Side-chain swaps in a minibinder against a bacterial HAD family phosphatase

The target was a bacterial HAD family phosphatase.

Target sequence: MIKSIIFDCFGVLTSDGWLPFAQKHFGNDPIAKQQAHDLSRQVDSGLLDYDGFVAQVADLAHVEVTQAYKDIENNVADQRLFDYVAQLKKTYKIGLLSNAGADWLDELFTADQVALFDATALSFEMGITKPYPQAYHTICDRLGVQPNEAVFVDDIERYATGAKDIGMYAIWYKNYDQLKQELEQLLANSNP

Starting minibinder sequence: MKLTEEQVRKIVAVMQKLKQGNAPKVSNKEYFRRAVNFYAAEDSAVNIPPEETDELLEDLAELSDEEVDELIDELLEELTEEEIEEFKNIN

Predicted structure:
């Protein structure tokens, strides 16, 4: 019986500021692109602090650090999706599992939006990222559910696959309408 | 505690990150744990084998923060200046 629904943050609950920045500045430079990728892995793994990450990618992009913060932190929360999550919270525990370089929740979301999460797991605090099994086990443990009692929603296919690999249900998120249709079908089939 | 040459190289690679000015404020034990998982999970210059990863993490879990600090200090005393400089370039 499904008891919880766990959401990714960037590309699901809010827009992503990092990928557009990286594409703009490094998309046509394979060496800089790889360096930026390595820095993003380090910050998401809790090996590099967030301010150090922003300073280094700003230097790599030849932009002012204040401009890099502004561009990377240019996120727009999806209120339509949050309204749906609030409906789901009436029945299910709600979790957040994010590859993140810092704890951004209060900057990204309103207090009412943050209050919807029964538990969160951020990769920089855990010291491990999706798609590694311990990332998924951590959020399940914090929610007090087994993997087979949880649905994971992520816009990155290999992170959705990682959840399935440890026995969770998963939805590869494309958009709101697709999520709602697939999730409601899954919940009806698994919670008769 | 006796360390193999390969374990020394892995520890020095982790400690290079700890001595850079942008490491997060966590204990040396926690930083080392994160580094072991990071390098085991990706193709990297350090490339820690899975069986050594599990053994290292088990050994690490039995040590206190102070014991890890002492281990790191002992390791640094055993390394030559050339070895330290060589390992600073491990990605």
């Amino acid at each position: 019986m499904i008891k919880s629904i766990i959401f990714d943050c960037f590309g699901v609950l809010t827009s992503d500021g990092w990928l557009p920045f990286a594409q703009k500045h490094f998309g046509n430079d394979p060496i800089a692109k790889q360096q930026a990728h390595d820095l993003s892995r380090q910050v998401d793994s809790g090996l590099l602090d967030y301010d150090g990450f922003v300073a280094q990618v700003a230097d790599l992009a030849h932009v002012e650090v204040t401009q890099a913060y502004k561009d990377i932190e240019n996120n727009v929360a999806d209120q339509r999706l949050f309204d749906y999550v609030a409906q789901l919270k009436k029945t299910y525990k709600i979790g957040l599992l994010s590859n993140a370089g810092a704890d951004w929740l209060d900057e990204l979301f309103t207090a009412d939006q943050v209050a919807l999460f029964d538990a969160t797991a951020l990769s920089f605090e855990m010291g491990i990222t999706k798609p590694y099994p311990q990332a998924y086990h951590t959020i399940c443990d914090r929610l007090g559910v087994q993997p087979n009692e949880a649905v994971f929603v992520d816009d990155i296919e290999r992170y959705a696959t990682g959840a399935k690999d440890i026995g969770m249900y998963a939805i590869w998120y494309k958009n709101y309408d697709q999520l709602k249709q697939e999730l409601e079908q899954l919940l009806a089939n698994s919670n008769p | 505690m006796k360390l193999t040459e390969e374990q020394v190289r892995k520890i020095v690679a982790v400690m290079q990150k700890l001595k850079q000015g942008n490491a997060p404020k966590v204990s040396n034990k926690e930083y080392f744990r994160r580094a072991v998982n990071f390098y085991a999970a990706e193709d990297s210059a350090v490339n820690i084998p899975p069986e050594e990863t599990d053994e290292l993490l088990e050994d690490l879990a039995e040590l206190s923060d102070e014991e890890v600090d002492e281990l790191i200090d002992e390791l640094l005393e055993e390394l030559t200046e050339e070895e330290i400089e060589e390992f600073k370039n491990i990605n």

All structures and binding effects described here were computed rather than measured.

The first design swapped F to V at position 38, in the binder's second helix, where the phenylalanine had rested against target residues R41, Q42, S45 and L47. It underperformed its parent, the starting sequence, in silico. Valine made a backbone hydrogen bond with target R41 but kept only the packing against L47, which suggested that a short, branched side chain could not cover the surface a ring had spanned.

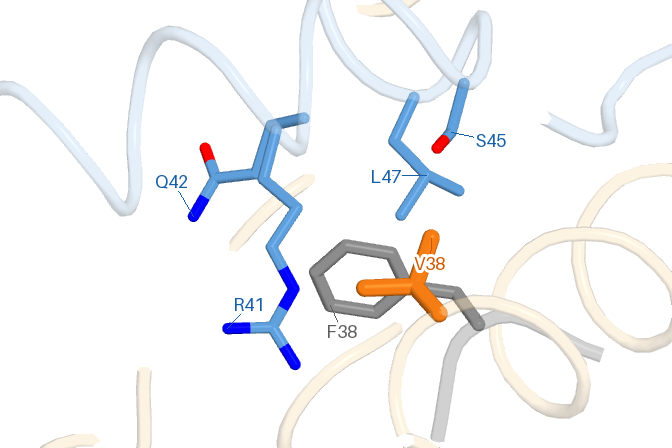
F to V at binder position 38 beside target R41, Q42, S45 and L47, with the old side chain gray, the new one orange and target residues blue. In every panel, a dashed line is a polar contact in that particular model; only those that persist from model to model count as bonds in the text.

The next design combined R to H at position 34, in the second helix, with E to D at position 42, in the following loop. The arginine had hydrogen bonded to the backbone of target G46 and F124 and lain against G46, L47 and G127, while the glutamate had no lasting partner. Predicted affinity fell. The complex could not be modelled reliably, but histidine plausibly lacked the reach to replace arginine's hydrogen bonds.

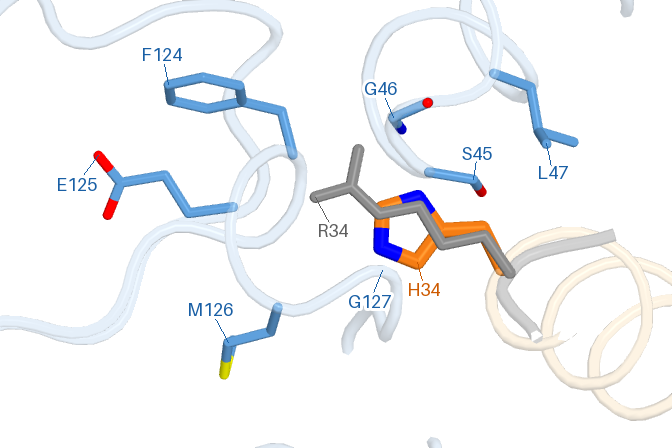
R to H at binder position 34, with target residues including G46, L47, F124 and G127.

Two neighbors in the second helix then changed together, N to Y at position 37 and F to Y at position 38. The asparagine had only grazed target G127, whereas the phenylalanine had covered target R41, Q42, S45 and L47. This design outperformed the parent in silico and took its place. Binder Y37 lay against target I128, Y132 and Q134, with a backbone hydrogen bond to Y132 and a hydrogen bond to Q134. Binder Y38 kept the old packing and added hydrogen bonds to target R41 and Q42. A ring tipped with a hydroxyl probably suited these partly polar surfaces, although the share of each swap was unknown.

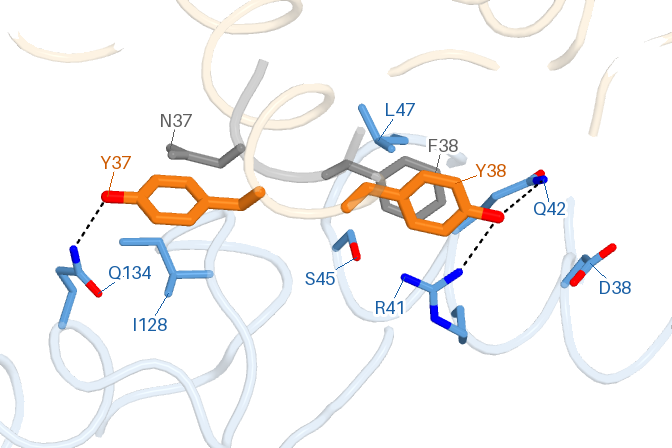
N to Y at binder position 37 and F to Y at position 38, with target residues including R41, Q42, I128 and Q134.

On this new parent, N to L at position 22 was paired with Y to G at position 38. The asparagine, in the loop before the second helix, had touched target G52 and shared a backbone-to-backbone hydrogen bond with D49. The tyrosine had engaged target R41, Q42, S45 and L47. The pair was predicted to be severely damaging. Leucine preserved both loop contacts, but glycine merely brushed target R41 and S45. Losing the ring and placing a flexible residue in a helix were plausible causes, though a cost from leucine could not be excluded.

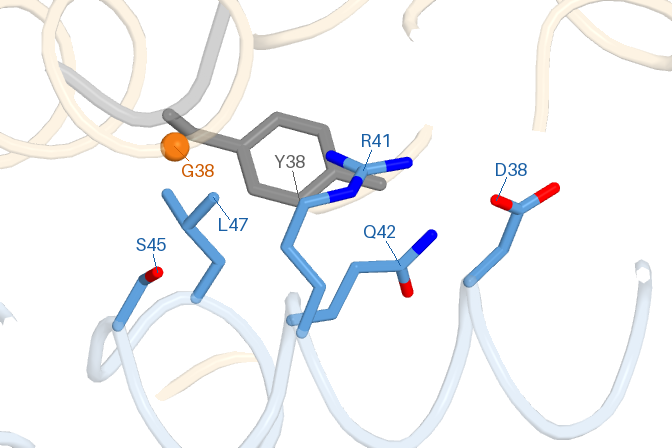
Y to G at binder position 38, beside target D38, R41, Q42, S45 and L47.

A single swap in the first helix, V to S at position 14, replaced a residue with no persistent hold on the target. It was predicted to be tolerated, with essentially no change, and the parent was retained. Serine also stayed off the interface, which probably explained the indifference. Elsewhere, binder R33 picked up contact with target I128 without evident benefit.

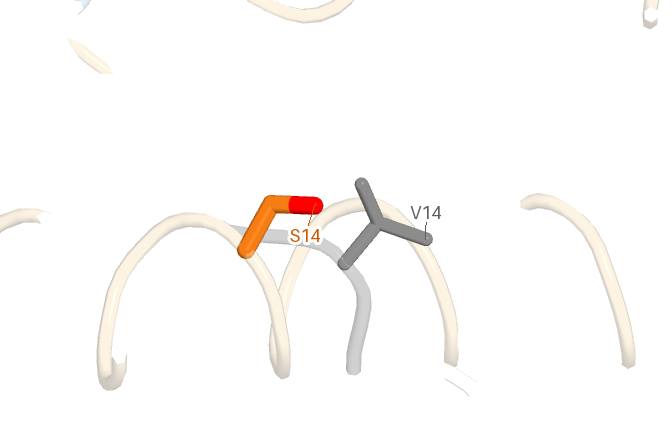
V to S at binder position 14, with no target residue near enough to draw.

Next came A to W at position 40, at the end of the second helix, and E to Y at position 42. The alanine had lightly touched target Y132, and the glutamate had made no regular contact. The design underperformed in silico. Binder Y42 met target R41 and hydrogen bonded to T129, but the tryptophan found no stable partner, and binder Y37 lost both hydrogen bonds and its packing against target Q134. The added bulk may have disturbed better interactions than it supplied.

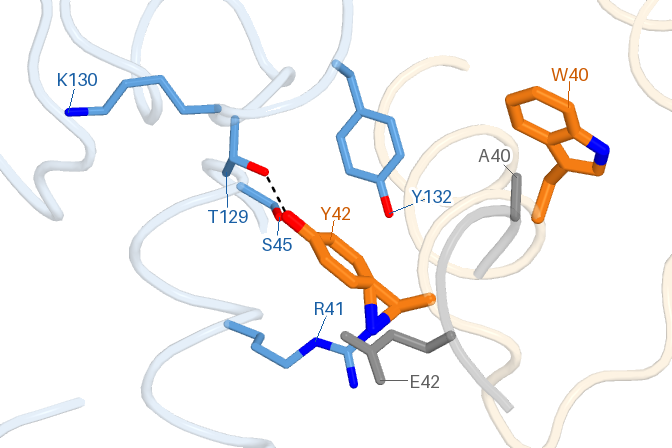
A to W at binder position 40 and E to Y at position 42, with target residues including R41, T129 and Y132.

Earlier in the second helix, one design swapped E to D at position 30 and Y to D at position 31. The glutamate had skimmed target M126, while the tyrosine had leaned on target L47 and hydrogen bonded to its backbone. Predicted affinity fell sharply, and no dependable binding geometry emerged. A short, charged aspartate would be a poor substitute for a ring beside a leucine, but that was an inference from chemistry alone, and either swap could have contributed.

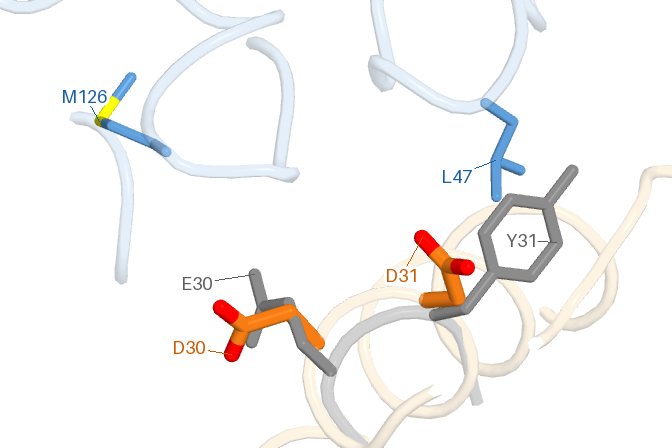
E to D at binder position 30 and Y to D at position 31, beside target L47 and M126.

The swap of Y to M at position 39 altered a second-helix residue that had no sustained contact with the target. Predicted affinity rose, and this design became the parent. Methionine made no sustained contact either, so the interface contacts did not explain the gain.

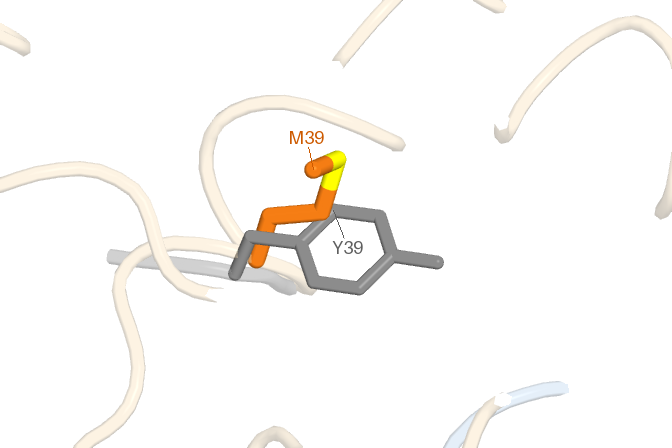
Y to M at binder position 39, where no target residue lay close enough to be shown.

R to Q at position 34 was then tried with Y to M at position 37. In this parent, the arginine had hydrogen bonded to the backbone of target G46 and contacted G46, L47 and G127, and the tyrosine had engaged target I128, Y132 and Q134. The design underperformed by a wide margin in silico. Its placement on the target was too uncertain to assign contacts. Giving up the guanidinium group and the ring together probably removed too much hydrogen bonding and packing from one helix face.

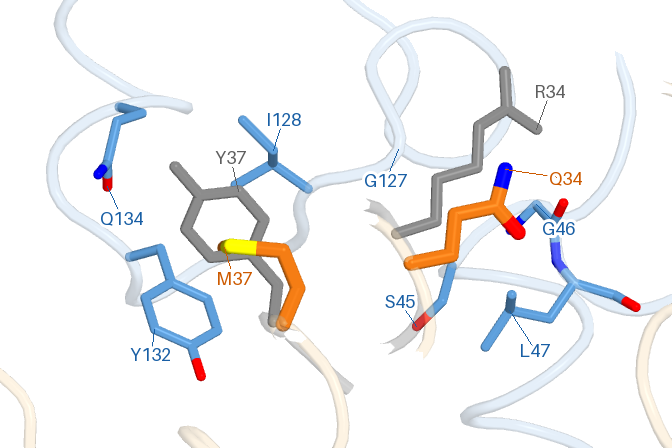
R to Q at binder position 34 and Y to M at position 37, overlaid on the parent's pose, with target residues including G46, L47, I128 and Y132.

Another design joined A to G at position 35, within the second helix, to S to E at position 44, in the loop beyond it. The old residues had made only glancing contact, alanine with target L47 and serine with target R41. The combination was predicted to be highly damaging. Glycine still grazed target L47, and binder E44 formed a salt bridge with target R41, but binder D43 lost its own bridge to that arginine. One ion pair had apparently just replaced another, while glycine may have loosened the helix.

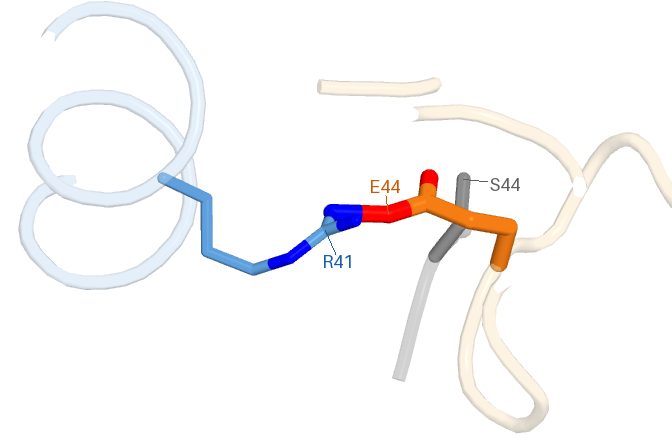
S to E at binder position 44, beside target R41.

The following design swapped Y to N at position 37 and Y to F at position 38, restoring the starting residues. The first tyrosine had contacted target I128, Y132 and Q134, and the second target R41, Q42 and L47. Predicted affinity fell steeply. Asparagine reached only target I128, and phenylalanine kept the packing and backbone bond but lacked the hydrogen bond to target Q42. This reversal supported the value of the tyrosines as a pair, again without separating them.

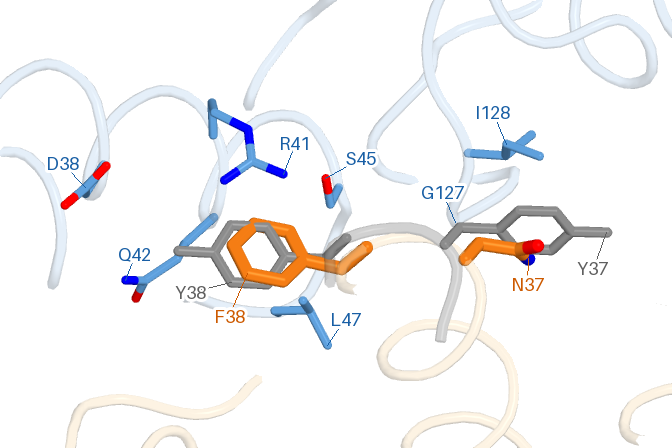
Y to N at binder position 37 and Y to F at position 38, with target residues including R41, Q42, L47 and I128.

Y to W at position 37 came next, alongside A to R at position 41, in the loop. The tyrosine had spanned target I128, Y132 and Q134, and the alanine had made a backbone hydrogen bond to target Y132. These swaps were predicted to be damaging. Tryptophan held on to target I128 and Y132 but lost Q134. The new arginine kept the backbone bond while bringing its positive charge close to the target's own R41. Both the repulsion and the missing hydroxyl could have mattered.

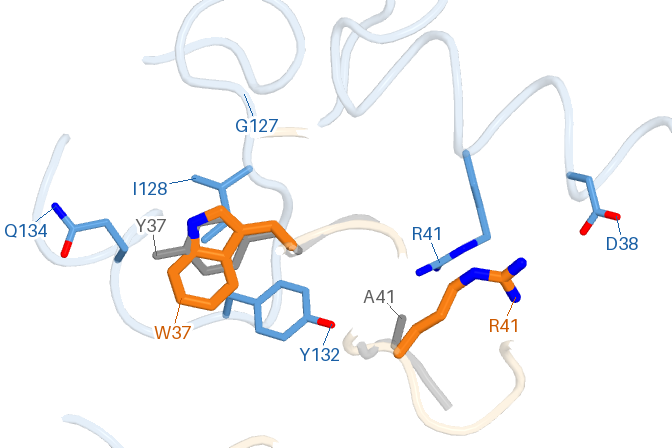
Y to W at binder position 37 and A to R at position 41, with target residues including R41, I128, Y132 and Q134.

Both loops flanking the second helix then changed, with P to G at position 24 and D to E at position 43. The proline had nestled against target G46, L47, L48 and D49. The aspartate had hydrogen bonded to target H37 and formed a salt bridge with R41. In silico, the design greatly underperformed the parent. Glycine made no lasting contact, and binder N22 lost its hold on target D49 and G52. Glutamate bridged to target R41 and R158 but gave up H37, and binder K25 paired with target D49. The extra salt bridges seemingly could not offset a looser loop and lost hydrogen bonds.

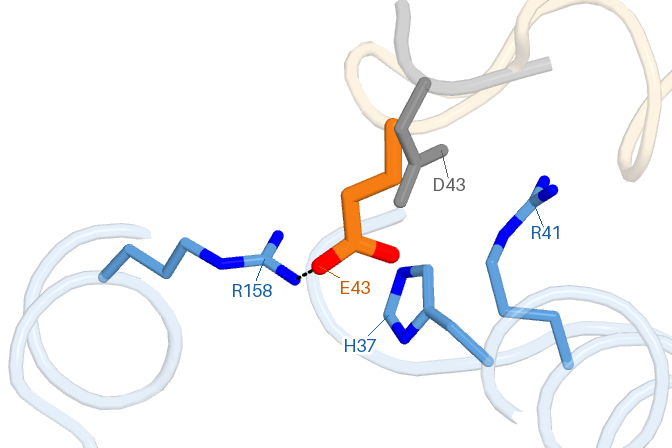
D to E at binder position 43, beside target H37, R41 and R158.

D to L at position 43 was combined with I to L at position 90, in the fifth helix. The aspartate had linked target H37 and R41, while the isoleucine had only brushed target D38 and Q42. A large fall in predicted affinity followed. Binder L43 rested against target H37 with neither the hydrogen bond nor the salt bridge, and binder L90 had no consistent partner. This fitted a preference for negative charge beside target R41, although the swaps were not tested apart.

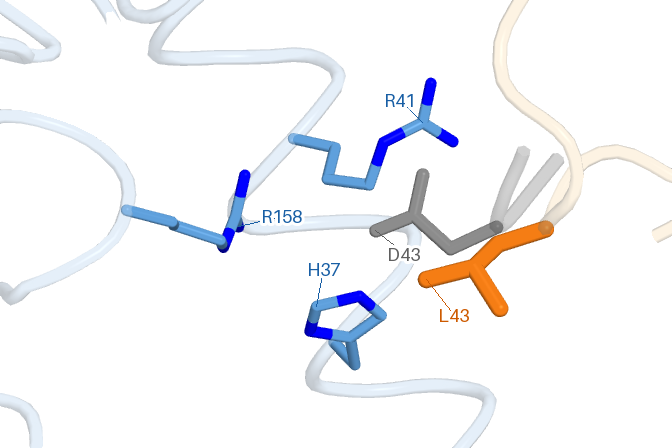
D to L at binder position 43, beside target H37, R41 and R158.

A further design carried Y to W at position 37 and D to N at position 43. The tyrosine had contacted target I128, Y132 and Q134, and the aspartate target H37 and R41. It underperformed in silico. Tryptophan lay against target I128 and Y132 without either of tyrosine's hydrogen bonds, and asparagine scarcely reached target R41. Because asparagine resembles aspartate in shape but is neutral, its weak contact suggested that charge had helped hold this side chain in place.

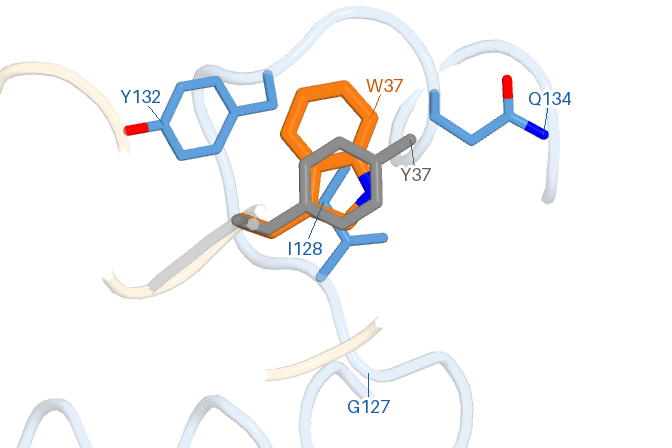
Y to W at binder position 37, beside target G127, I128, Y132 and Q134.

A to V at position 23 was then paired with E to D at position 30. Both old residues had sat at the interface's edge, the loop alanine near target L47 and D49 and the helical glutamate near target M126. The swaps were predicted to be strongly damaging. The binder shifted on the target, with valine meeting target G46 and aspartate finding no regular partner. Binder N22 now leaned on target D49 but lost its backbone bond there and its contact with G52, and binder L18 left target Q42. The loop may have lacked room for a branched residue, or aspartate may have weakened the helix.

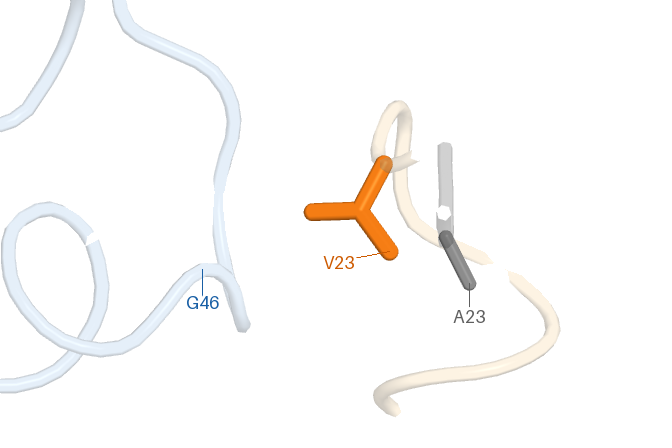
A to V at binder position 23 beside target G46, with the parent overlaid on the new pose.

Another design swapped L to I at position 18, in the first helix, and N to G at position 22. The leucine had touched target Q42 and L47, and the asparagine had contacted target G52 and bonded through its backbone to D49. The pair was predicted to be advantageous and was carried forward. Isoleucine added target L48 to the existing contacts, while glycine gave up G52 but kept the bond to D49, which needed no side chain. Broader hydrophobic packing, an easier loop turn, or both could have explained the gain.

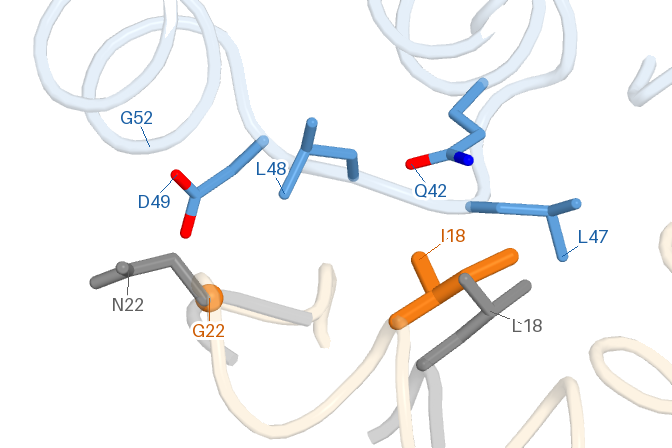
L to I at binder position 18 and N to G at position 22, with target Q42, L47, L48, D49 and G52.

That design was the best overall and far outperformed the starting sequence in silico, with a confidently modelled interface. It differed from the start by carrying I18, G22, Y37, Y38 and M39.

Final minibinder sequence: MKLTEEQVRKIVAVMQKIKQGGAPKVSNKEYFRRAVYYMAAEDSAVNIPPEETDELLEDLAELSDEEVDELIDELLEELTEEEIEEFKNIN

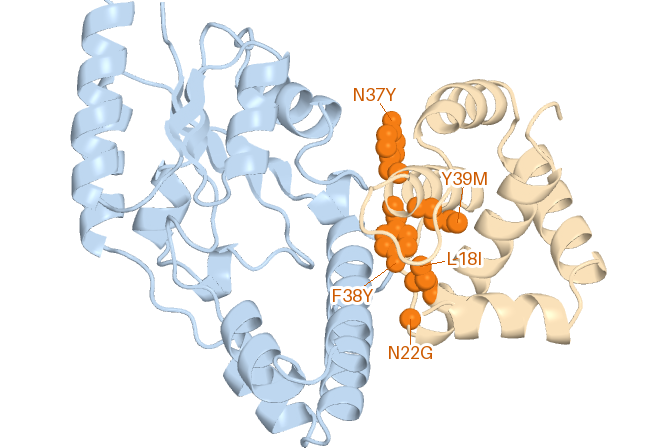
The whole final complex, with the target pale blue, the binder pale orange and the side chains that differed from the start as orange spheres.

The predictions favored an interface built around the binder's second helix. Tyrosines at positions 37 and 38 combined packing with hydrogen bonds, the first at target I128, Y132 and Q134 and the second at target R41, Q42 and L47. Binder Y31, R33 and R34 supplied long side chains that hydrogen bonded to the target's backbone, though R33 was never swapped. Around this core, the favored binder had a hydrophobic I18 and a rigid P24 against target L47 and L48, a backbone hydrogen bond from G22 to target D49, and a short, acidic D43 engaging target H37 and R41. Methionine was preferred to tyrosine at position 39 for reasons the contacts did not reveal.

The predictions disfavored small side chains at binder position 38, replacement of binder P24, Y31, R34, Y37 or D43, and added bulk at positions 23, 40 and 42. They also went against designs with aspartate at position 30, glycine inside the second helix, or a positive charge or competing acid beside target R41. Most of these cautions came from paired swaps, so they applied more firmly to the combinations than to any one residue.